A nanobody against a DUF488 domain-containing protein from Marinospirillum

This site asks a binder to cover greasy side chains while accommodating the charges and backbone groups scattered among them. Leucines, tryptophans, a proline and an isoleucine lie alongside aspartates and lysines, partly on helix and partly on loop. Burying the former is generally favorable, whereas burying the latter without a partner carries a cost.

Target sequence: MAYNIVLKRVYQAIETKDGFRLLADRLWPRGFKKDSLNLDLWLPKICPSNALRKKWHDQVLTFDEFSQQYREELSEVEEDLLPLLIAARKGRLTLLSAVKNLEESHLSILKNKVLDLLRQEDRLDKGNEQTSSPCYMNEFNSW

Starting nanobody: QVQLQESGGGLVQPGGSLRLSCAASGTTFSLYIMGWYRQAPGKERELVASINNVDNKKYAESVEGRFTISRDNVKNTLYLQMNSLKPEDTAMYYCRDKFLDSWGQGTQVTVSS

Structure prediction before any mutation:
């Protein structure tokens, strides 16, 4: 296991070990000020489209059907996933959402997509990326 | 690849103010996490201030309350407003795109009595 990508609800305590904290919801979570989540990045563009989110919310889709459609959407925005790949190579990447069930959500699908892209890059790019220092977790905490 | 160019440095007396600018150019939309760093002679480069794409700002303890980081996304420019300058603030100041790990060439700030 080369990568440390975790899912966390925005309501859980902020921890130094969270590393790079990325909000992966299209809408800002209700009841939070912009500076209260200690985010490193917010990327609405990589989240499910409004149309797909509506189908999911309206219970028109099974989770499998939602997952397939979200994977198709992710294939259209792979370049926008680059920040997640960079963060995951440097240390822990924590994907944040307000959703109730993290494992049955767009976060689990996003995590798997990022892992797939990282593994694909590793197969093609045998070390062309710059080597990171052993203290990357500390660098994320000093962002 | 992004290119970063700092400007606005100079010589100033203690208590004075300077505003640094960092112009970003290139074809990338990589201004997600930006920072100002400084390096005094004989010392390691240190973080001064950072800002992300939700306007979350962080400052070194030594400059908090005196320095303000900001950005203009239309002009792709990062700013550092430096007030109440002290001789200890004398350094080469660098702009950094922390996402791409790209650095500018730096602008000198000298605070002398």
């Amino acid at each position: 296991m080369a990568y440390n990508i975790v899912l966390k609800r925005v309501y859980q305590a902020i921890e130094t070990k969270d590393g790079f904290r990325l909000l992966a919801d299209r809408l800002w979570p209700r009841g939070f000020k912009k500076d209260s989540l200690n985010l490193d990045l917010w990327l609405p563009k990589i989240c499910p489209s409004n149309a797909l989110r509506k189908k999911w919310h309206d219970q028109v889709l099974t989770f499998d059907e939602f997952s397939q459609q979200y994977r198709e959407e992710l294939s259209e925005v792979e370049e926008d996933l680059l920040p997640l790949l960079i963060a995951a190579r440097k240390g822990r990447l924590t994907l944040l959402s307000a959703v109730k069930n993290l494992e049955e959500s767009h976060l689990s699908i996003l995590k798997n997509k990022v892992l797939d892209l990282l593994r694909q890059e590793d197969r093609l790019d045998k070390g062309n990326e710059q080597t990171s220092s052993p203290c990357y977790m500390n660098e994320f905490n000093s962002w | 690849q992004v290119q970063l160019q700092e400007s606005g440095g100079g010589l100033v007396q203690p208590g004075g103010s300077l505003r640094l600018s960092c112009a970003a150019s290139g074809t990338t939309f990589s201004l997600y996490i930006m920072g100002w760093y400084r390096q005094a002679p004989g010392k390691e480069r240190e973080l001064v201030a950072s800002i992300n794409n939700v306007d979350n700002k962080k400052y070194a303890e030594s400059v908090e309350g005196r320095f303000t980081i900001s950005r203009d996304n239309v002009k792709n420019t990062l700013y550092l407003q430096m007030n109440s300058l002290k001789p200890e603030d004398t350094a080469m100041y660098y702009c950094r795109d922390k996402f791409l790990d790209s650095w500018g060439q730096g602008t000198q700030v000298t605070v002398s009595s």

All structures and binding outcomes here are computed, and none is measured. Numbering runs sequentially along each chain, without an antibody scheme. Each variant is built on and compared with the parent, the best design so far, and every mutation is in the nanobody.

1. S30R changes a CDR1 serine that has no persistent contact with the target. In the prediction, the variant is probably indistinguishable from the parent. The arginine forms a salt bridge with target D80, but an exposed ion pair may only just repay the cost of shedding water and ordering a long side chain. The serine stays.

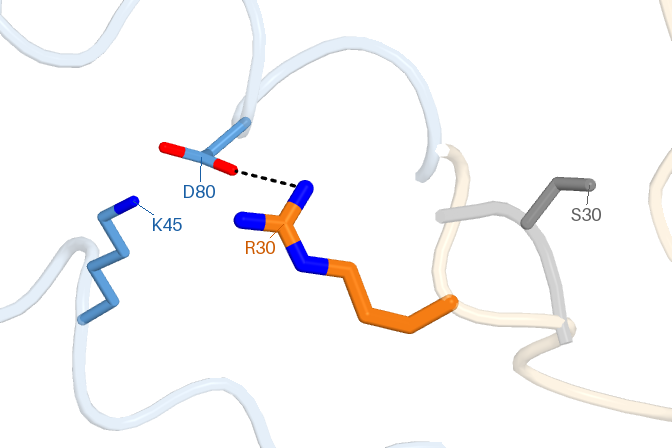
S30R near target K45 and D80, with the old side chain in gray, the new one in orange and target residues in blue. Here and below, any dashes link polar atoms that lie close in one sampled model; the text counts only contacts that most of the models share.

2. N56T replaces a CDR2 asparagine that grazes target N38 and L39. Here the model expects binding to fall. It cannot place the variant reliably, and such light contacts do not explain the loss. The asparagine may help shape the loop, and it is retained.

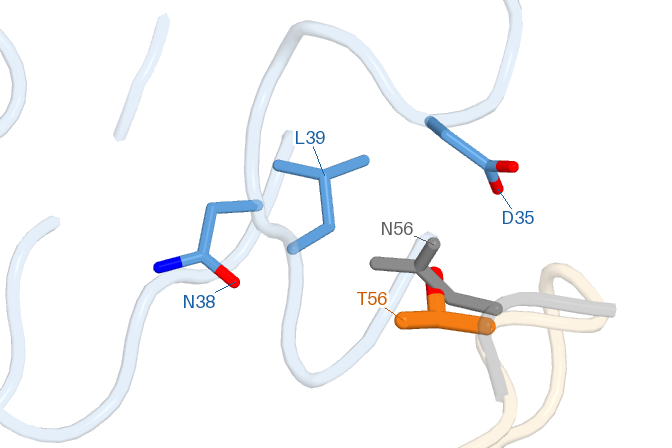
N56T with target D35, N38 and L39.

3. K58V puts a short, branched hydrocarbon in place of a CDR2 lysine that just brushes target N38. All told, the variant is predicted to bind more weakly and is dropped. No dependable complex emerges, though one possibility is that this polar edge suits the reach and charge of lysine.

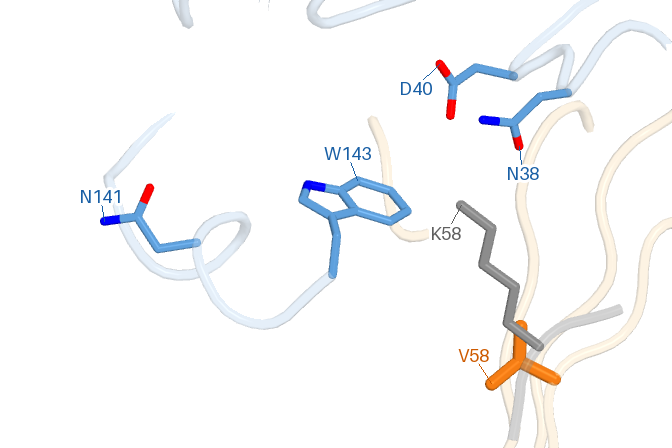
K58V with target N38, D40, N141 and W143.

4. Y32F/N56W removes the hydroxyl from a CDR1 tyrosine resting on target L41, L43 and P83, and greatly enlarges the asparagine beside target N38 and L39. Against the parent, predicted binding is weaker, so neither is kept. The docking is uncertain. Since nanobody position 56 has already responded poorly to threonine, the tryptophan is suspect, but the missing hydroxyl could also matter.

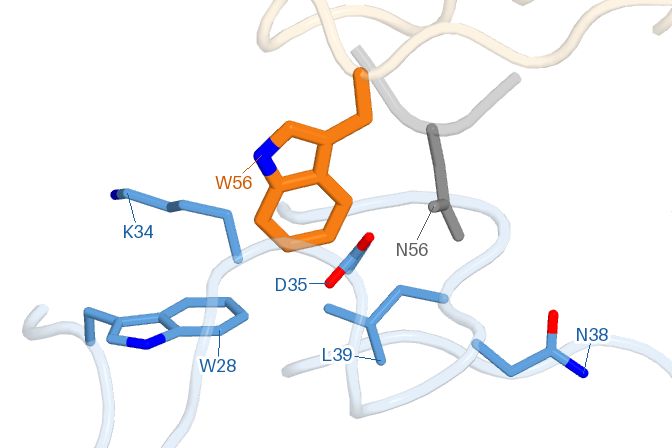
N56W with target W28, K34, D35, N38 and L39.

5. I33T shortens and adds polarity to a CDR1 isoleucine that sits against target F20 and W143. The variant's computed affinity appears lower than the parent's, and its position on the target is poorly defined. Threonine keeps the branching but presumably offers those aromatic rings too little hydrocarbon. Isoleucine remains.

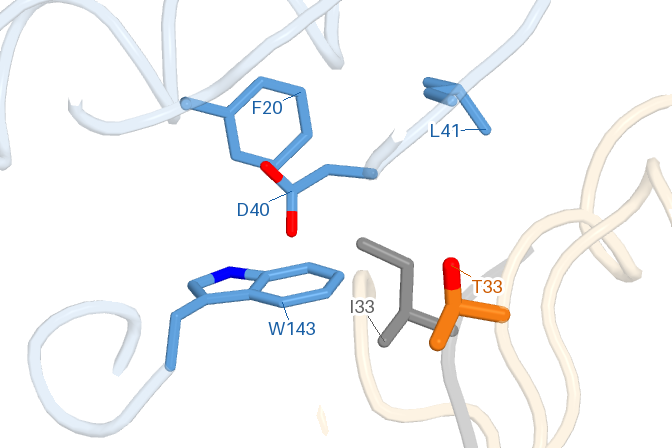
I33T with target F20, D40, L41 and W143.

6. F99L exchanges the CDR3 ring lying on target P83 and I86 for a smaller aliphatic group. Its predicted affinity comes out ahead, and it becomes the parent. Leucine keeps both partners while the nanobody shifts: its I33 leaves target W143 and meets D40, its N56 hydrogen-bonds to the target's K34 backbone, and its K58 bonds to target N38. The smaller side chain may let the whole binding face seat better.

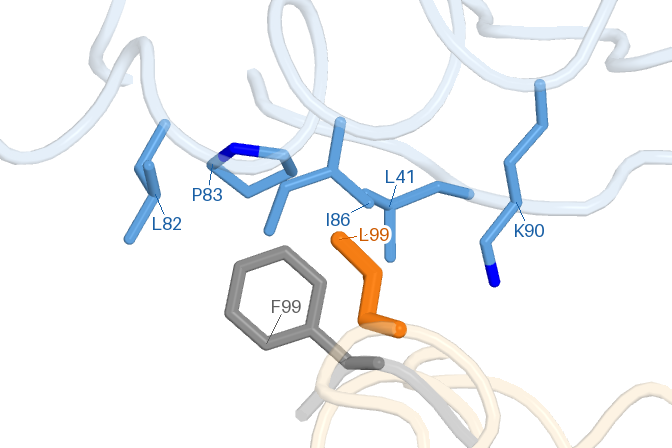
F99L with target L41, L82, P83, I86 and K90.

7. Y32R/L99M alters the tyrosine over target L41, L43 and P83 and the leucine over target P83 and I86. The prediction flags this variant as probably far looser than the parent, and it is discarded. There is no credible binding geometry to inspect. A charge on that nonpolar patch seems the likelier problem, although methionine is not tested alone.

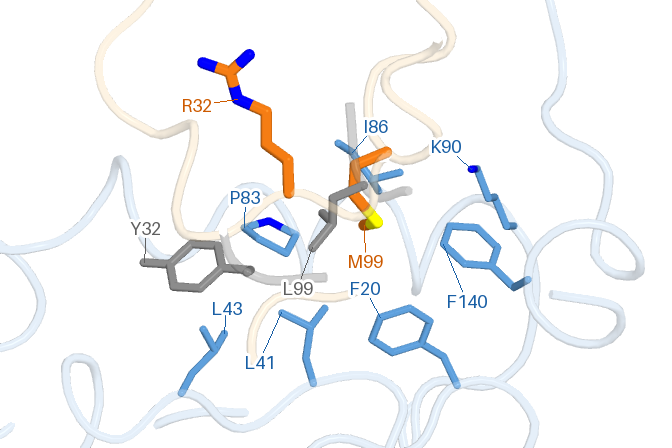
Y32R/L99M with target residues including L41, L43, P83 and I86.

8. Y32A/L100N trims the same tyrosine to a methyl group and makes polar a CDR3 leucine that skims target I86. The model expects binding to drop, so the parent stands. Neither new residue holds a lasting contact. Nanobody N56 gains a hydrogen bond to target D35, but nanobody I33, K58 and L99 lose their contacts with target D40, N38 and I86, respectively. Losing the ring plausibly unsettles its neighbors, though L100N may contribute.

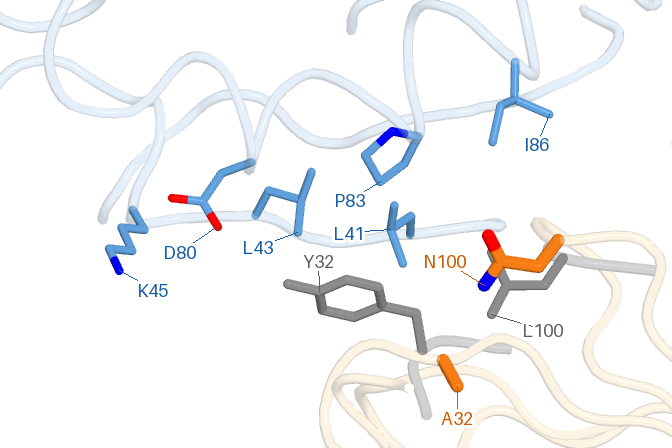
Y32A/L100N with target residues including L41, L43, P83 and I86.

9. N56D/D101G changes the asparagine that now bonds to the target's K34 backbone and leans on D35, along with a CDR3 aspartate that has no regular partner. Overall, the variant is predicted to bind more weakly and is set aside. Nanobody D56 still meets target D35 but lacks the backbone bond, while G101 only grazes target K90. Pairing two carboxylates is probably unfavorable, and the glycine might also loosen CDR3.

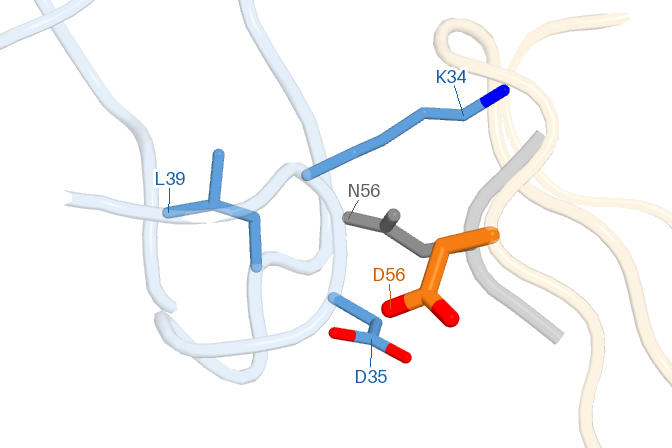
N56D with target K34, D35 and L39.

10. I33L/L99Y moves the branch point of the isoleucine against target F20 and D40, and returns a ring to the position over target P83 and I86. Relative to the parent, modelled binding is much weaker, and neither mutation survives. The arrangement of the complex is unresolved. Tyrosine could reverse the advantage leucine showed over phenylalanine, but I33L may also fit poorly.

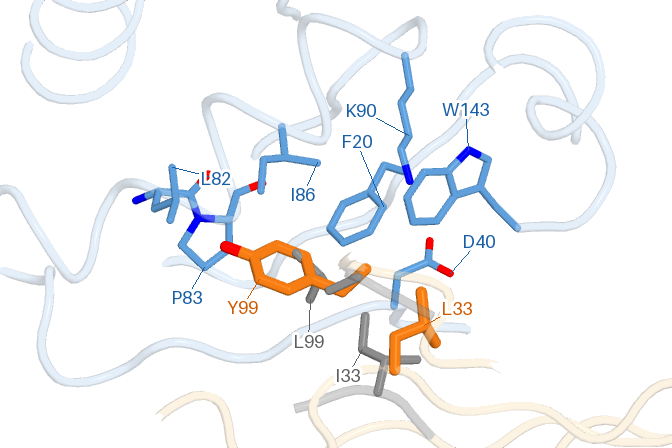
I33L/L99Y with target residues including F20, D40, P83 and I86.

11. N53D/R96K changes a CDR2 asparagine that rests on target L41 and hydrogen-bonds to the W42 backbone, plus a CDR3 arginine with no sustained target contact. Predicted affinity appears far lower than the parent's, and the variant is rejected. The model finds no convincing placement. Aspartate cannot donate a hydrogen bond as the amide can, and it brings charge against a leucine; an indirect effect of R96K is also possible.

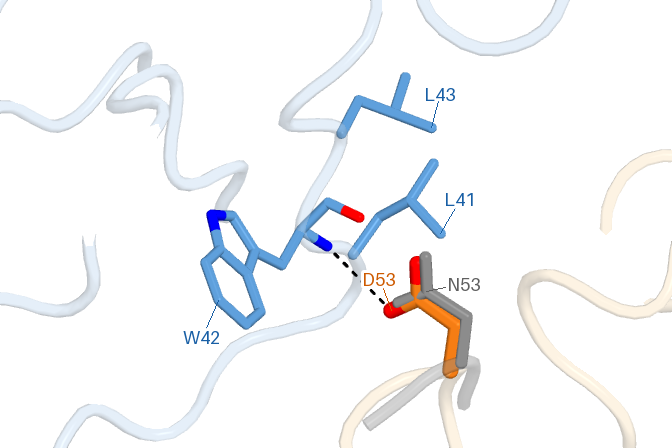
N53D with target L41, W42 and L43.

12. T28F/V54F introduces rings at a CDR1 threonine with no stable contact and at a CDR2 valine touching target W42. Computed affinity comes out ahead of the parent's, and both are carried forward. Nanobody F28 reaches target L82, while F54 spreads across target W28, K34, L39, L41 and W42. Added nonpolar burial at either position or both probably outweighs the loss of the bond from nanobody N56 to the target's K34 backbone.

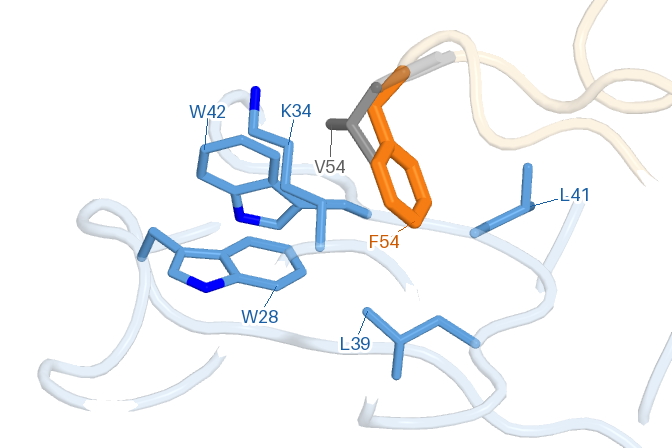
V54F with target W28, K34, L39, L41 and W42.

13. N52A/F54L removes the CDR2 amide that hydrogen-bonds to the target's L39 backbone and shrinks the ring nestled among target W28, W42 and their neighbors. The variant is flagged as probably much looser in the prediction, and the parent is unchanged. With no trustworthy structure, I can only infer that the lost amide, the leucine's shape or both are responsible.

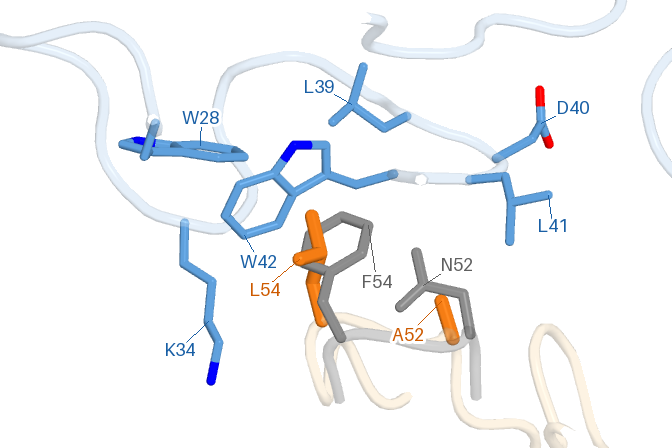
N52A/F54L with target residues including W28, L39, D40 and W42.

14. N52S/F54L makes the same replacement beside the target's tryptophans, with serine now replacing the asparagine bonded to the target's L39 backbone. The model expects binding to fall sharply, and this variant is also dropped. Its orientation is again uncertain. A hydroxyl does not rescue the combination, perhaps because it is too short, but the shared F54L prevents us from blaming nanobody position 52 alone.

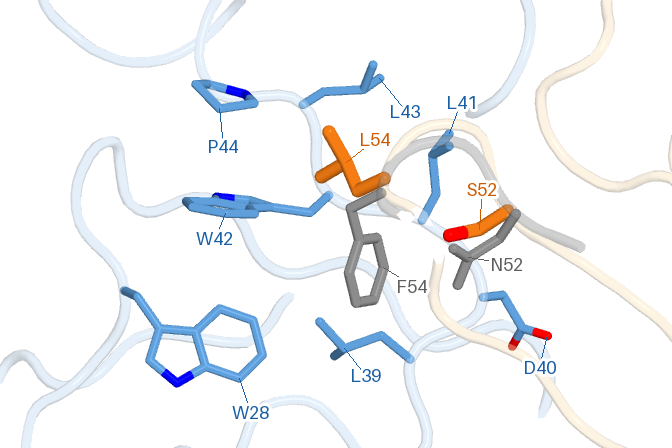
N52S/F54L with target residues including W28, L39, L41 and W42.

15. N53D/K58G puts a charge on the residue that meets target L41 and the W42 backbone, and deletes the lysine side chain bonded to target N38. Taken together, these are predicted to weaken binding greatly, and neither is adopted. No reliable complex results. Two large losses now share N53D, which suggests that the neutral amide matters, although K58V shows that changing the lysine can be costly too.

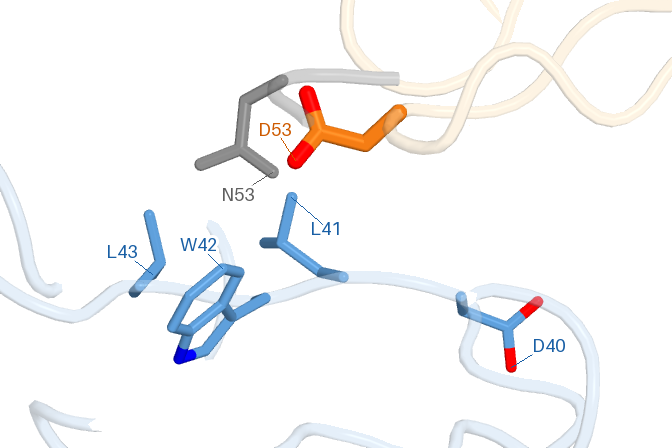
N53D with target D40, L41, W42 and L43.

16. S30R/F54I changes the unengaged CDR1 serine and the phenylalanine against target W28, K34, L39, L41 and W42. Compared with the parent, predicted binding is stronger, and this becomes the new parent. Nanobody R30 pairs with target D80, I54 sits on target W28 and W42, and N56 recovers its bond to the target's K34 backbone. Isoleucine may cover the tryptophans with less crowding. S30R made no clear difference earlier, but that was in another background, so the credit cannot be divided.

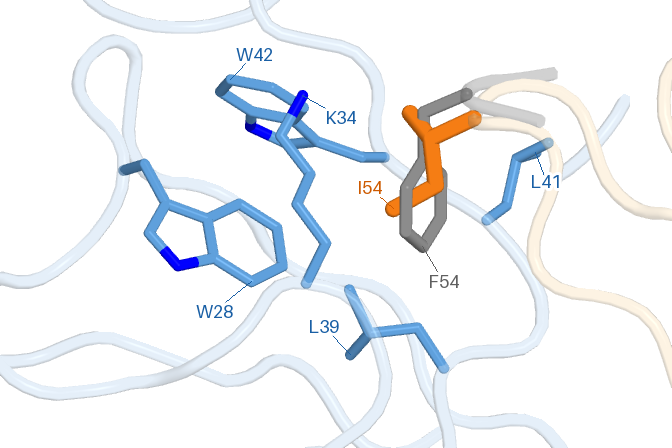
F54I with target W28, K34, L39, L41 and W42.

17. K57T/L100R replaces a CDR2 lysine that makes no consistent target contact and the leucine at the edge of target I86. The computed affinity appears lower than the parent's, so the pair is not kept. The threonine stays clear of the target, and the arginine only skims I86. The contacts explain little, though both variants that make nanobody position 100 polar have lost ground.

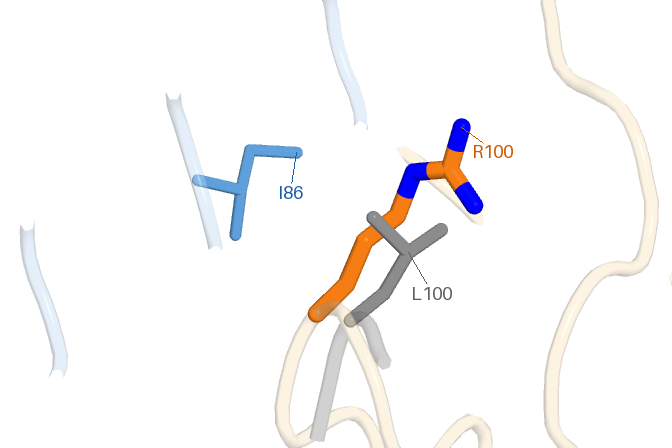
L100R with target I86.

18. F29S/K57T pairs the same lysine replacement with serine in place of a CDR1 phenylalanine; neither original residue has a lasting hold on the target. Predicted affinity comes out ahead, and both are kept. The new side chains make no steady contact either. However, nanobody F28 now lies on both target L82 and P83, and L99 reaches target W143, while hydrogen bonds from nanobody K58 to target N38 and from the K98 backbone to target K90 disappear. Removing the ring may let CDR1 resettle, but neither mutation is isolated.

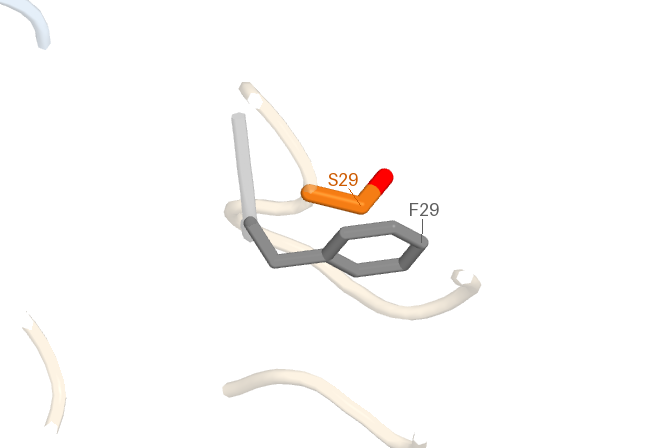
F29S, with no target residue close enough to be drawn.

The best design carries T28F/F29S/S30R/V54I/K57T/F99L. It is predicted to bind far better than the starting nanobody, and its interface is modelled with confidence.

Final nanobody: QVQLQESGGGLVQPGGSLRLSCAASGTFSRLYIMGWYRQAPGKERELVASINNIDNTKYAESVEGRFTISRDNVKNTLYLQMNSLKPEDTAMYYCRDKLLDSWGQGTQVTVSS

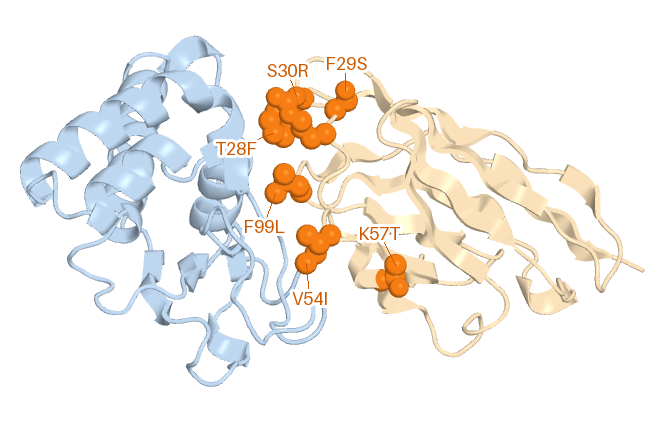
The final complex, with the target in pale blue, the nanobody in pale orange and side chains that differ from the start as orange spheres.

For this target, the predictions favor well-fitted nonpolar side chains around a pair of neutral hydrogen-bonding residues. Nanobody F28, Y32 and L99 cover the target's helical patch at L82, P83 and I86, with Y32 extending to target L41 and L43. Nanobody I33 supplies branched hydrocarbon against target F20 and L41, and I54 does so against target W28 and W42. The amides of nanobody N52 and N53 engage the target backbone at L39 and W42. At the rim, the predictions favor keeping nanobody N56 and K58, while R30 offers target D80 a salt bridge of uncertain value.

They disfavor a ring at nanobody position 99, threonine at 33 and valine at 58. On the less certain evidence of paired mutations, they also argue against a small or charged residue at nanobody position 32, a shorter one at 52, acids at 53 or 56, and polar groups at 100. The modelled gains suggest that shape matters more here than sheer size, and that residues outside the contact surface can influence how the loops sit.